# An antibody Fv against mouse Stard4

A lysine on a loop of mouse StAR-related lipid transfer protein 4 (Stard4) reaches between the two chains of this antibody Fv, where tyrosines and a glutamate surround it. All structures and binding effects here are computed, not measured, and may be mistaken.

Target: ASISTKLQNTLIQYHSIKEDEWRVAKKVKDVTVWRKPSEEFNGYLYKAQGVMDDVVNNVIDHIRPGPWRLDWDRLMTSLDVLEHFEENCCVMRYTTAGQLLNIISPREFVDFSYTVGYEEGLLSCGVSVEWSETRPEFVRGYNHPCGWFCVPLKDSPSQSLLTGYIQTDLRGMIPQSAVDTAMASTLANFYSDLRKGLR

Starting design: VH: QVQLQESGPGLVKPSQTLSLTCTVSGYSISSGYYWGWIRQHPGKGLEWIGSIYHSGSTYYNPSLKSLVTISADTSKNQFSLKLSSVTAADTAVYYCAREVDYYDLEGYMDVWGQGTTVTVSS VL: DIQMTQSPSSVSASVGDRVTITCKASQGINSYLAWYQQKPGKAPEPLIYAASYLQSGVPSRFSGSGSGTDFTLTISSLQPEDFATYYCQQSYSTPYTFGQGTKLEIK

Folding the sequences together gives this model.
Amino acid sequence: ASISTKLQNTLIQYHSIKEDEWRVAKKVKDVTVWRKPSEEFNGYLYKAQGVMDDVVNNVIDHIRPGPWRLDWDRLMTSLDVLEHFEENCCVMRYTTAGQLLNIISPREFVDFSYTVGYEEGLLSCGVSVEWSETRPEFVRGYNHPCGWFCVPLKDSPSQSLLTGYIQTDLRGMIPQSAVDTAMASTLANFYSDLRKGLR
Amino acid sequence: QVQLQESGPGLVKPSQTLSLTCTVSGYSISSGYYWGWIRQHPGKGLEWIGSIYHSGSTYYNPSLKSLVTISADTSKNQFSLKLSSVTAADTAVYYCAREVDYYDLEGYMDVWGQGTTVTVSS
Amino acid sequence: DIQMTQSPSSVSASVGDRVTITCKASQGINSYLAWYQQKPGKAPEPLIYAASYLQSGVPSRFSGSGSGTDFTLTISSLQPEDFATYYCQQSYSTPYTFGQGTKLEIK
């Protein structure tokens, strides 16, 4: 309960950051990705935004831990719910594929996930937690407070606006230029893959 | 060995619709990647026309958006370009290309067709 | 739209020479830049992606560098098969845009 409240408040704070603090990192295929220096680690806080051709509940149901995530998210290679607290929160462990021609090797994350109402829509947010079990085929990464806001599009109620905040410490020995390239492109491609999954 | 081959008429009259097809061999267009059209005007550089994601979503150059349609026929492993209301300015060599969809490399055209010349003339 | 400007427009060089071609973006594009080689009557062929990574099968005499607005393609020791036109292309934002080309000719 305390972690969920702090996490939610942090994401709402990110959602209030003024436009002039952000620098565009990539703008392709109806998605804009911005970044700014993270206050949580030596890296960037990324923001992504784009319109989805579906209603809020279905968009967020495809993002939050659940049965559809592995069907569409080609970066995510596995997902296990390790502890289930309530319908809207859990601890999950997931793994990712290699990126940038395997310059970034496969990662695993163990995250607390929490979904809650936000205005006329939803916020699905998460943060990595301590988990002692490790597996040698993965590098354990760390997600600092992150999440997805999804609200109805004002003049188009069958569409929604999806805004994400991501700050991932990939850990390991990776050139910074590779990290910067991979993070922005991964967020842009997330939207293309999610659109496929919603159909 | 992925190969792309453009086909279609080489001569089109002004105000008509230019229609080209790209046939893909060695890879199923529904299995991955973006599939794109690029043109090269005489004596000028290259211009991206648009791309279709393997799921069917389309993305167009805003300068052509109202005139262009890109579509796919997965049963024939083909994707197509239609450009309406053509003028002499649309005379170019037209290429189809595979745009990489590896998470962090999109926008890079790693396989190109041989190109087909289209002339718009009355 | 992001304008990509290449220089020089043409260069005349001898086999064995070191050749440098530049590409300048009208705004920052991070490292989202590709290089292509096009021989007469042929389609462009990929050389370099993400500013500095060689496409599979590209000889190591090719290299790319830069980030932000200024990028370079270098051929360390020119070979007869390298005489072609070279294009840069940004993938930072749609629409994707190309440089106007640099023609590399034998001296």

H: and L: mark heavy- and light-chain residues, numbered sequentially along each chain; target residues have no prefix. The lysine is Lys29, which forms a salt bridge with H:Glu99 and a hydrogen bond with L:Tyr96. The light chain follows the strand from Ala25 to Val28, while CDR-H3 reaches the loops bearing Arg74 and Leu100. Each trial edits the incumbent, the best design so far.

## CDR-H3 and the loops at Arg74 and Leu100

Trial 1 puts serine in place of H:Leu105, tyrosine in place of L:Ser31 and leucine in place of L:Tyr53. The old residues respectively touch Leu100, graze Thr181 and rest on Ile103. Predicted binding is probably reduced. L:Tyr31 meets Ser177 and Thr181, but the other two positions lose their contacts, which may outweigh that gain.

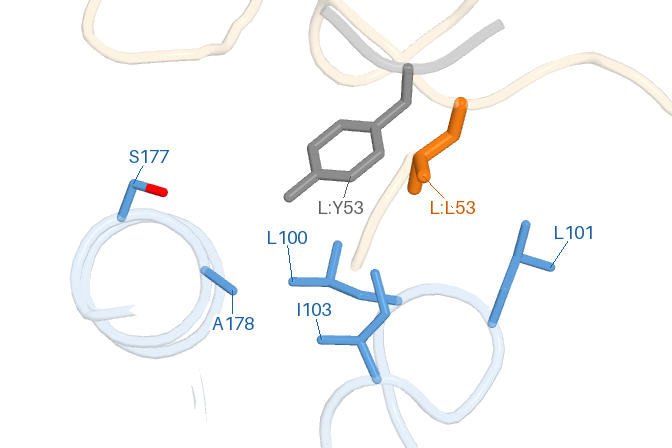
Leucine in place of L:Tyr53 near Leu101 and Ile103, with the old side chain gray, the new one orange and target residues blue. Dashes in these pictures mark polar contacts in a single prediction; the discussion ignores those that don't recur across predictions.

Trial 2 tries aspartate in place of H:His54, serine in place of H:Leu105 and phenylalanine in place of L:Thr94. The histidine lies against Lys196 and the leucine against Leu100; the threonine touches Val28 and hydrogen-bonds to the backbone of Lys27 and Lys29. The design underperforms badly in silico. It cannot be placed reliably, so contacts offer no explanation, though phenylalanine lacks threonine's hydroxyl and could crowd the strand.

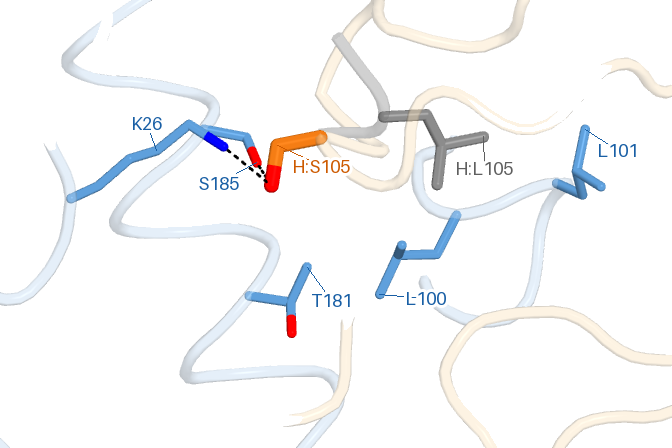
Serine in place of H:Leu105, with Lys26, Leu100 and Leu101.

Trial 3 has serine in place of H:Tyr102, which makes no lasting target contact. Predicted binding is greatly improved, and this becomes the incumbent. The serine only brushes Arg74 and Asn189, but H:Tyr103 gains hydrogen bonds with Gly98 and Asn189, and H:Asp104 meets Gln99. Removing a bulky ring plausibly lets its neighbours settle.

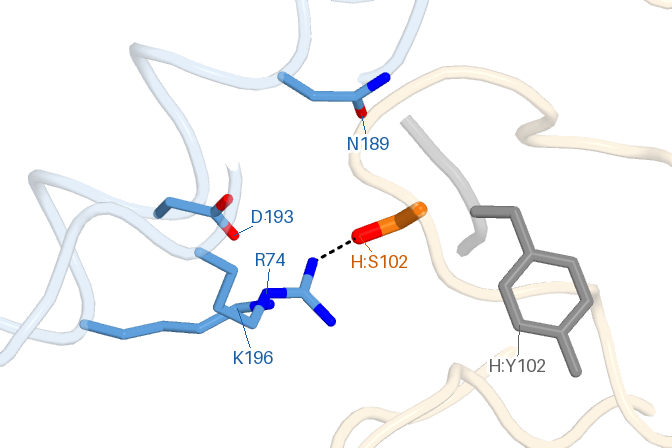
Serine in place of H:Tyr102, near Arg74 and Asn189.

Trial 4 tests, on its own, serine in place of H:Leu105, which now touches Leu100 and Leu101. The edit is expected to help and is kept. The serine hardly reaches Asn189, while H:Tyr34 gains Ser192 and Lys196, and H:Tyr59 gains Asp30. Giving up a hydrophobic contact may let the heavy chain seat better elsewhere.

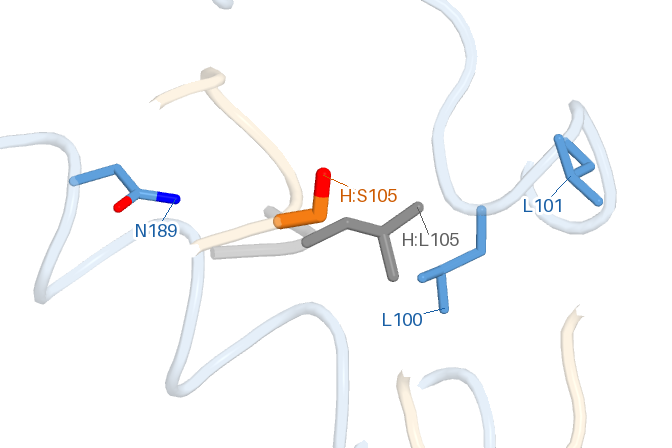
Serine in place of H:Leu105, with Leu100, Leu101 and Asn189.

## The Ala25 strand and the Asn189 helix

Trial 5 combines glutamate in place of H:Ser102, threonine in place of L:Tyr53 and tryptophan in place of L:Tyr92. The serine's backbone bonds to Asn189, L:Tyr53 covers Leu100 and Leu101, and L:Tyr92 runs along Val24 to Lys27. Predicted binding is essentially unchanged, so the incumbent stays. The tryptophan bridges from the strand to Thr181 and Ala184, the glutamate grazes Arg74 and the threonine loses contact. Gains and losses may cancel.

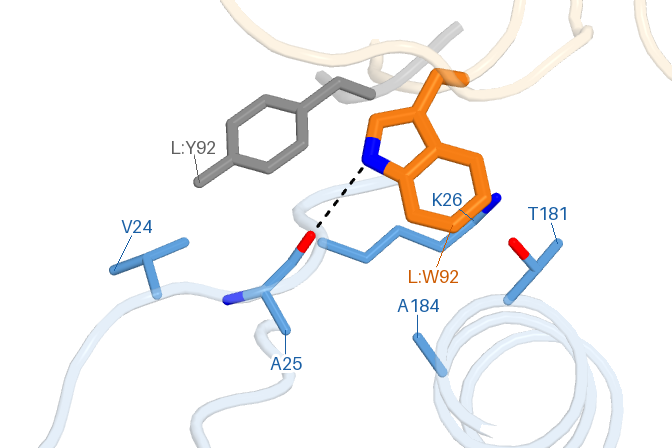
Tryptophan in place of L:Tyr92, among Ala25, Lys26, Thr181 and Ala184.

Trial 6 puts tyrosine in place of H:Ser102, phenylalanine in place of H:Met109 and tyrosine in place of H:Val111. Of the old residues, only the serine engages the target, at Asn189. The design slightly underperforms in silico. That backbone bond survives and the other two positions stay off the target, so the contacts give no clear cause.

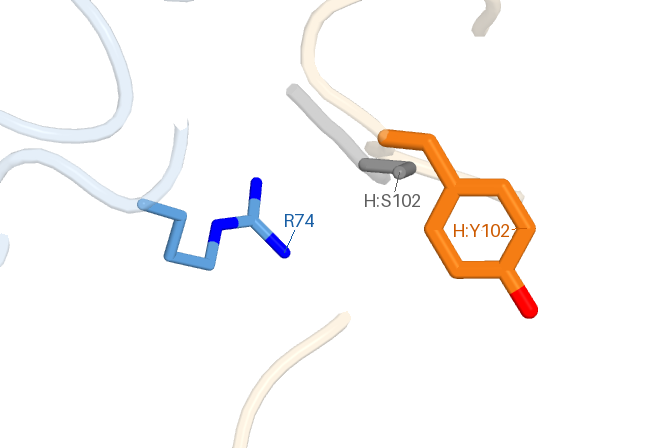
Tyrosine in place of H:Ser102, beside Arg74.

Trial 7 pairs tyrosine in place of H:Ser102 with phenylalanine in place of H:Tyr103. Both old backbones bond to Asn189; H:Tyr103 also nestles among Arg74, Leu75, Ala97 and Gln99 and bonds to the Gly98 backbone. By the model, binding is far less likely. Phenylalanine still touches Leu75 and Gln99, but those hydrogen bonds disappear. The missing hydroxyl and the added bulk next door could both contribute.

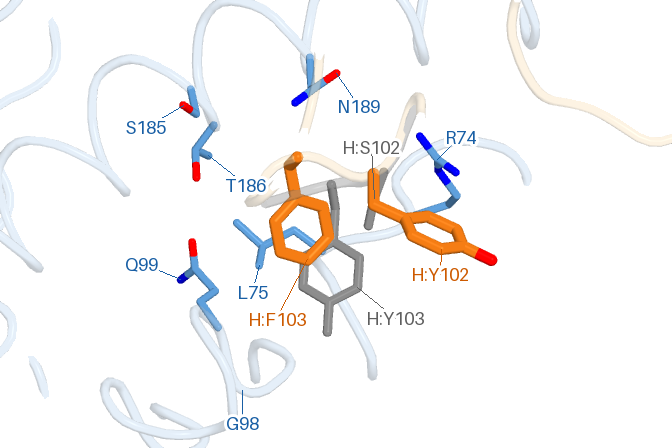
Phenylalanine in place of H:Tyr103 and tyrosine in place of H:Ser102, with Arg74, Leu75, Gly98 and Asn189.

Trial 8 brings tyrosine in place of both H:Ser102 and L:Asn30, and lysine in place of L:Ala50. The serine bonds to Asn189 and the asparagine to the Ala25 backbone, while the alanine skims Thr181. Predicted binding is sharply reduced. No dependable arrangement of the complex emerges, and none of the three larger side chains can be singled out.

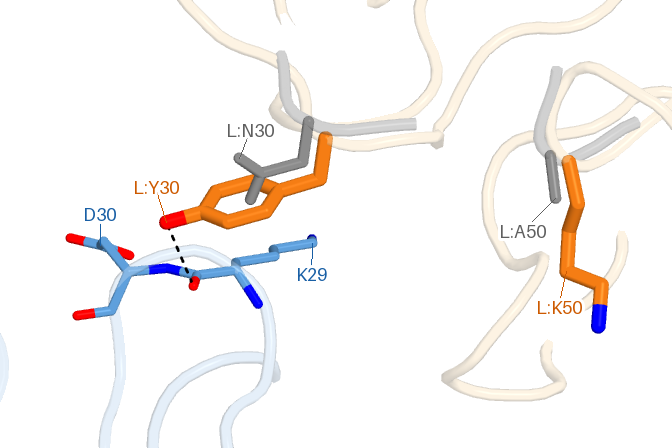
Tyrosine in place of L:Asn30 and lysine in place of L:Ala50 near Lys29 and Asp30, with the old binder overlaid on the new pose.

Trial 9 uses glutamate in place of H:Ser102 and tyrosine in place of L:Asn30, the partners of Asn189 and Ala25. Together they are expected to hurt. The glutamate forms a salt bridge with Arg74 and the tyrosine reaches Val24, Ala25 and Arg35, but H:Tyr34 and H:Tyr53 both leave Lys196. The local gains may cost some fit along the helix.

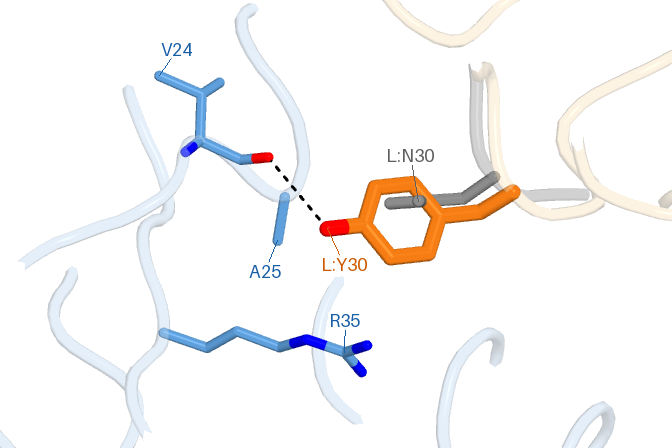
Tyrosine in place of L:Asn30, with Val24, Ala25 and Arg35.

Trial 10 takes asparagine in place of H:Ser57, glutamate in place of H:Ser102 and tryptophan in place of L:Tyr92. H:Ser57 has no stable partner, H:Ser102 bonds to Asn189 and L:Tyr92 lines the strand. The design slightly outperforms in silico, and all three edits carry forward. The asparagine meets Arg195, the glutamate grazes Arg74, and the tryptophan bonds to the Ala25 backbone while touching Lys26 and Ala184. Added helix contact may explain the edge, though no edit is isolated.

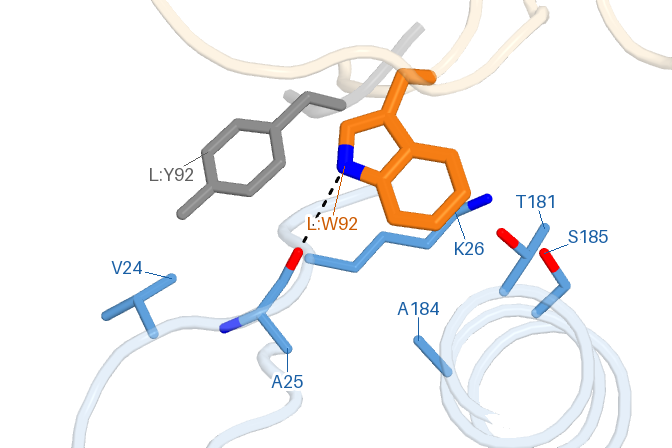
Tryptophan in place of L:Tyr92, with Ala25, Lys26 and Ala184.

## The light-chain flank and CDR-H2

Trial 11 puts valine in place of L:Ala34, which sits off the target. The edit is neutral in silico and is not kept. Valine makes no lasting contact either, so its extra bulk seems merely tolerated.

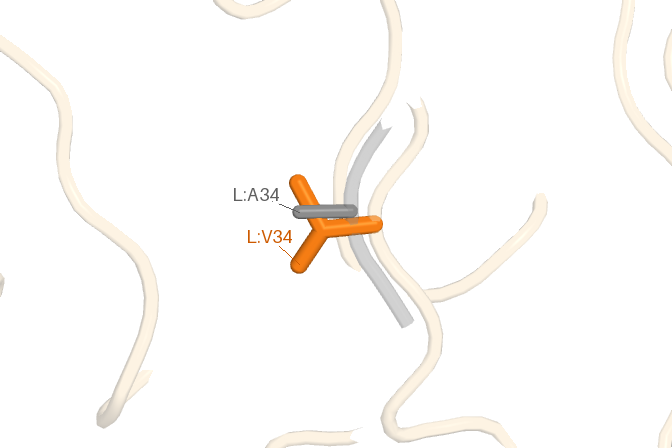
Valine in place of L:Ala34, with no target residue near enough to draw.

Trial 12 has serine in place of H:Asn57, valine in place of H:Ser105 and tyrosine in place of L:Ala50. Beforehand, only the asparagine has a consistent partner, Arg195. Predicted binding is about the same, and the incumbent stands. Valine and tyrosine both reach Leu101, perhaps offsetting the fainter contact with Arg195.

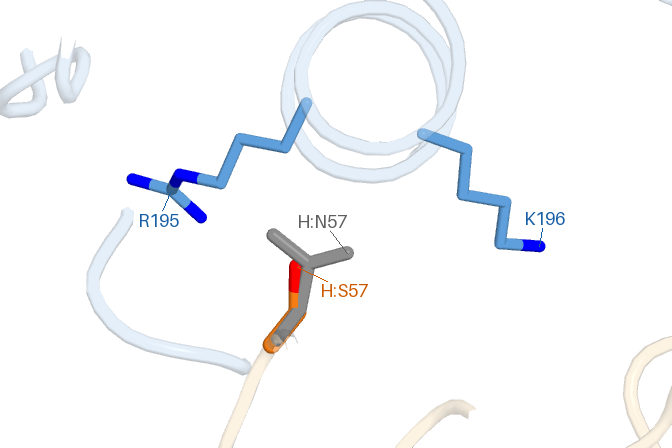
Serine in place of H:Asn57, near Arg195 and Lys196.

## The Lys29 loop and the rim at Thr181

Trial 13 tries aspartate in place of H:Tyr59, whose ring rests against Lys29 and Asp30. The model makes this design less likely to bind. The aspartate touches Lys29 and bonds to its backbone, but sits close to Asp30. Repulsion between the carboxylates and loss of the ring are likely causes.

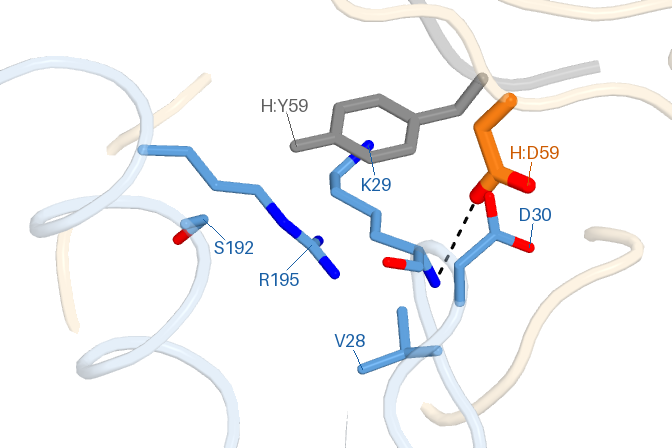
Aspartate in place of H:Tyr59, beside Lys29 and Asp30.

Trial 14 combines aspartate in place of L:Gly28, tyrosine in place of L:Asn30 and threonine in place of L:Tyr53. The glycine has no partner, the asparagine now bonds to Thr181, and L:Tyr53 touches Leu101. Predicted binding is slightly improved, giving a new incumbent. Of the new residues, only L:Tyr30 engages the target, lying against Asp180 and Thr181. Its broad ring may suit this helix surface, but the credit belongs to the set.

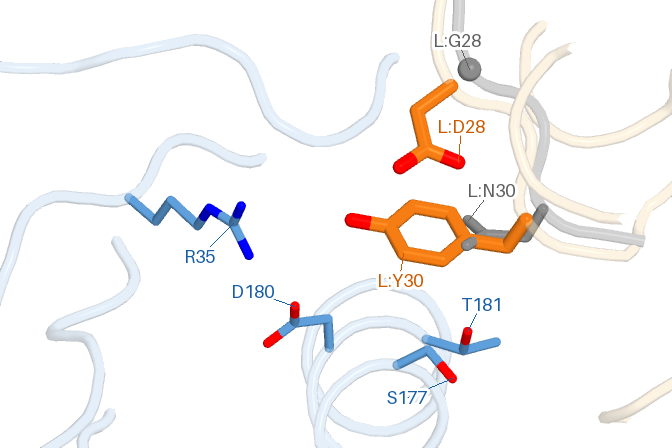
Tyrosine in place of L:Asn30 and aspartate in place of L:Gly28, with Arg35, Asp180 and Thr181.

Trial 15 puts glutamate in place of L:Tyr96, which hydrogen-bonds to Lys29. Predicted binding is reduced, and the edit is dropped. Despite its complementary charge, glutamate makes no stable target contact, probably because it cannot match tyrosine's reach.

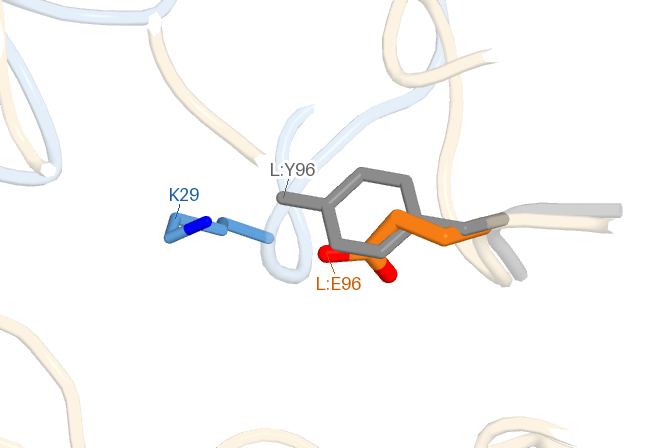
Glutamate in place of L:Tyr96, near Lys29.

## The whole interface

The best design comes from trial 14 and far outperforms the start in silico, with a confidently modelled interface. It carries H:Asn57, H:Glu102, H:Ser105, L:Asp28, L:Tyr30, L:Thr53 and L:Trp92.

Final design: VH: QVQLQESGPGLVKPSQTLSLTCTVSGYSISSGYYWGWIRQHPGKGLEWIGSIYHSGNTYYNPSLKSLVTISADTSKNQFSLKLSSVTAADTAVYYCAREVDEYDSEGYMDVWGQGTTVTVSS VL: DIQMTQSPSSVSASVGDRVTITCKASQDIYSYLAWYQQKPGKAPEPLIYAASTLQSGVPSRFSGSGSGTDFTLTISSLQPEDFATYYCQQSWSTPYTFGQGTKLEIK

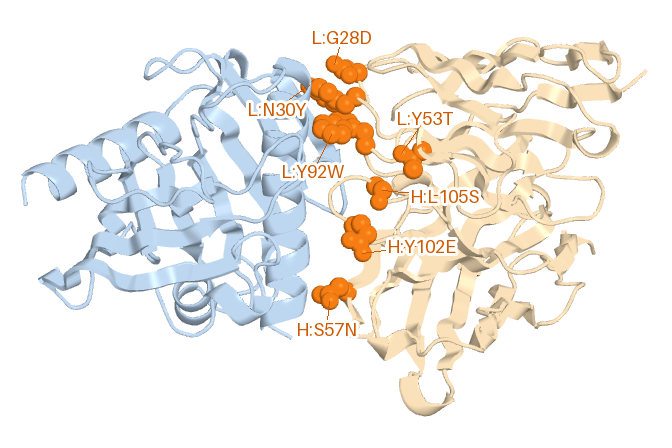
The final complex, with the target pale blue, the binder pale orange and side chains that differ from the start as orange spheres.

The predictions favor acids that reach this site's basic residues: H:Glu99 at Lys29, H:Asp101 at Arg74 and Lys196, and H:Glu106 at Lys26. Aromatics supply much of the rest, with H:Tyr34, H:Tyr59 and L:Tyr96 around Lys29, H:Tyr103 against Arg74 and Leu75, and L:Tyr30, L:Tyr32 and L:Trp92 around Thr181. The small polar L:Ser93 and L:Thr94 hydrogen-bond to the strand's backbone.

The clearest predicted gains come from trimming H:Tyr102 and H:Leu105 to serine, although glutamate at the former and valine at the latter are tolerated in combinations. The predictions argue against tyrosine at heavy-chain position 102 and against trading H:Tyr59 or L:Tyr96 for an acid merely because a lysine is near. Less certainly, since these were changed only alongside other edits, they also disfavor phenylalanine in place of H:Tyr103 or L:Thr94.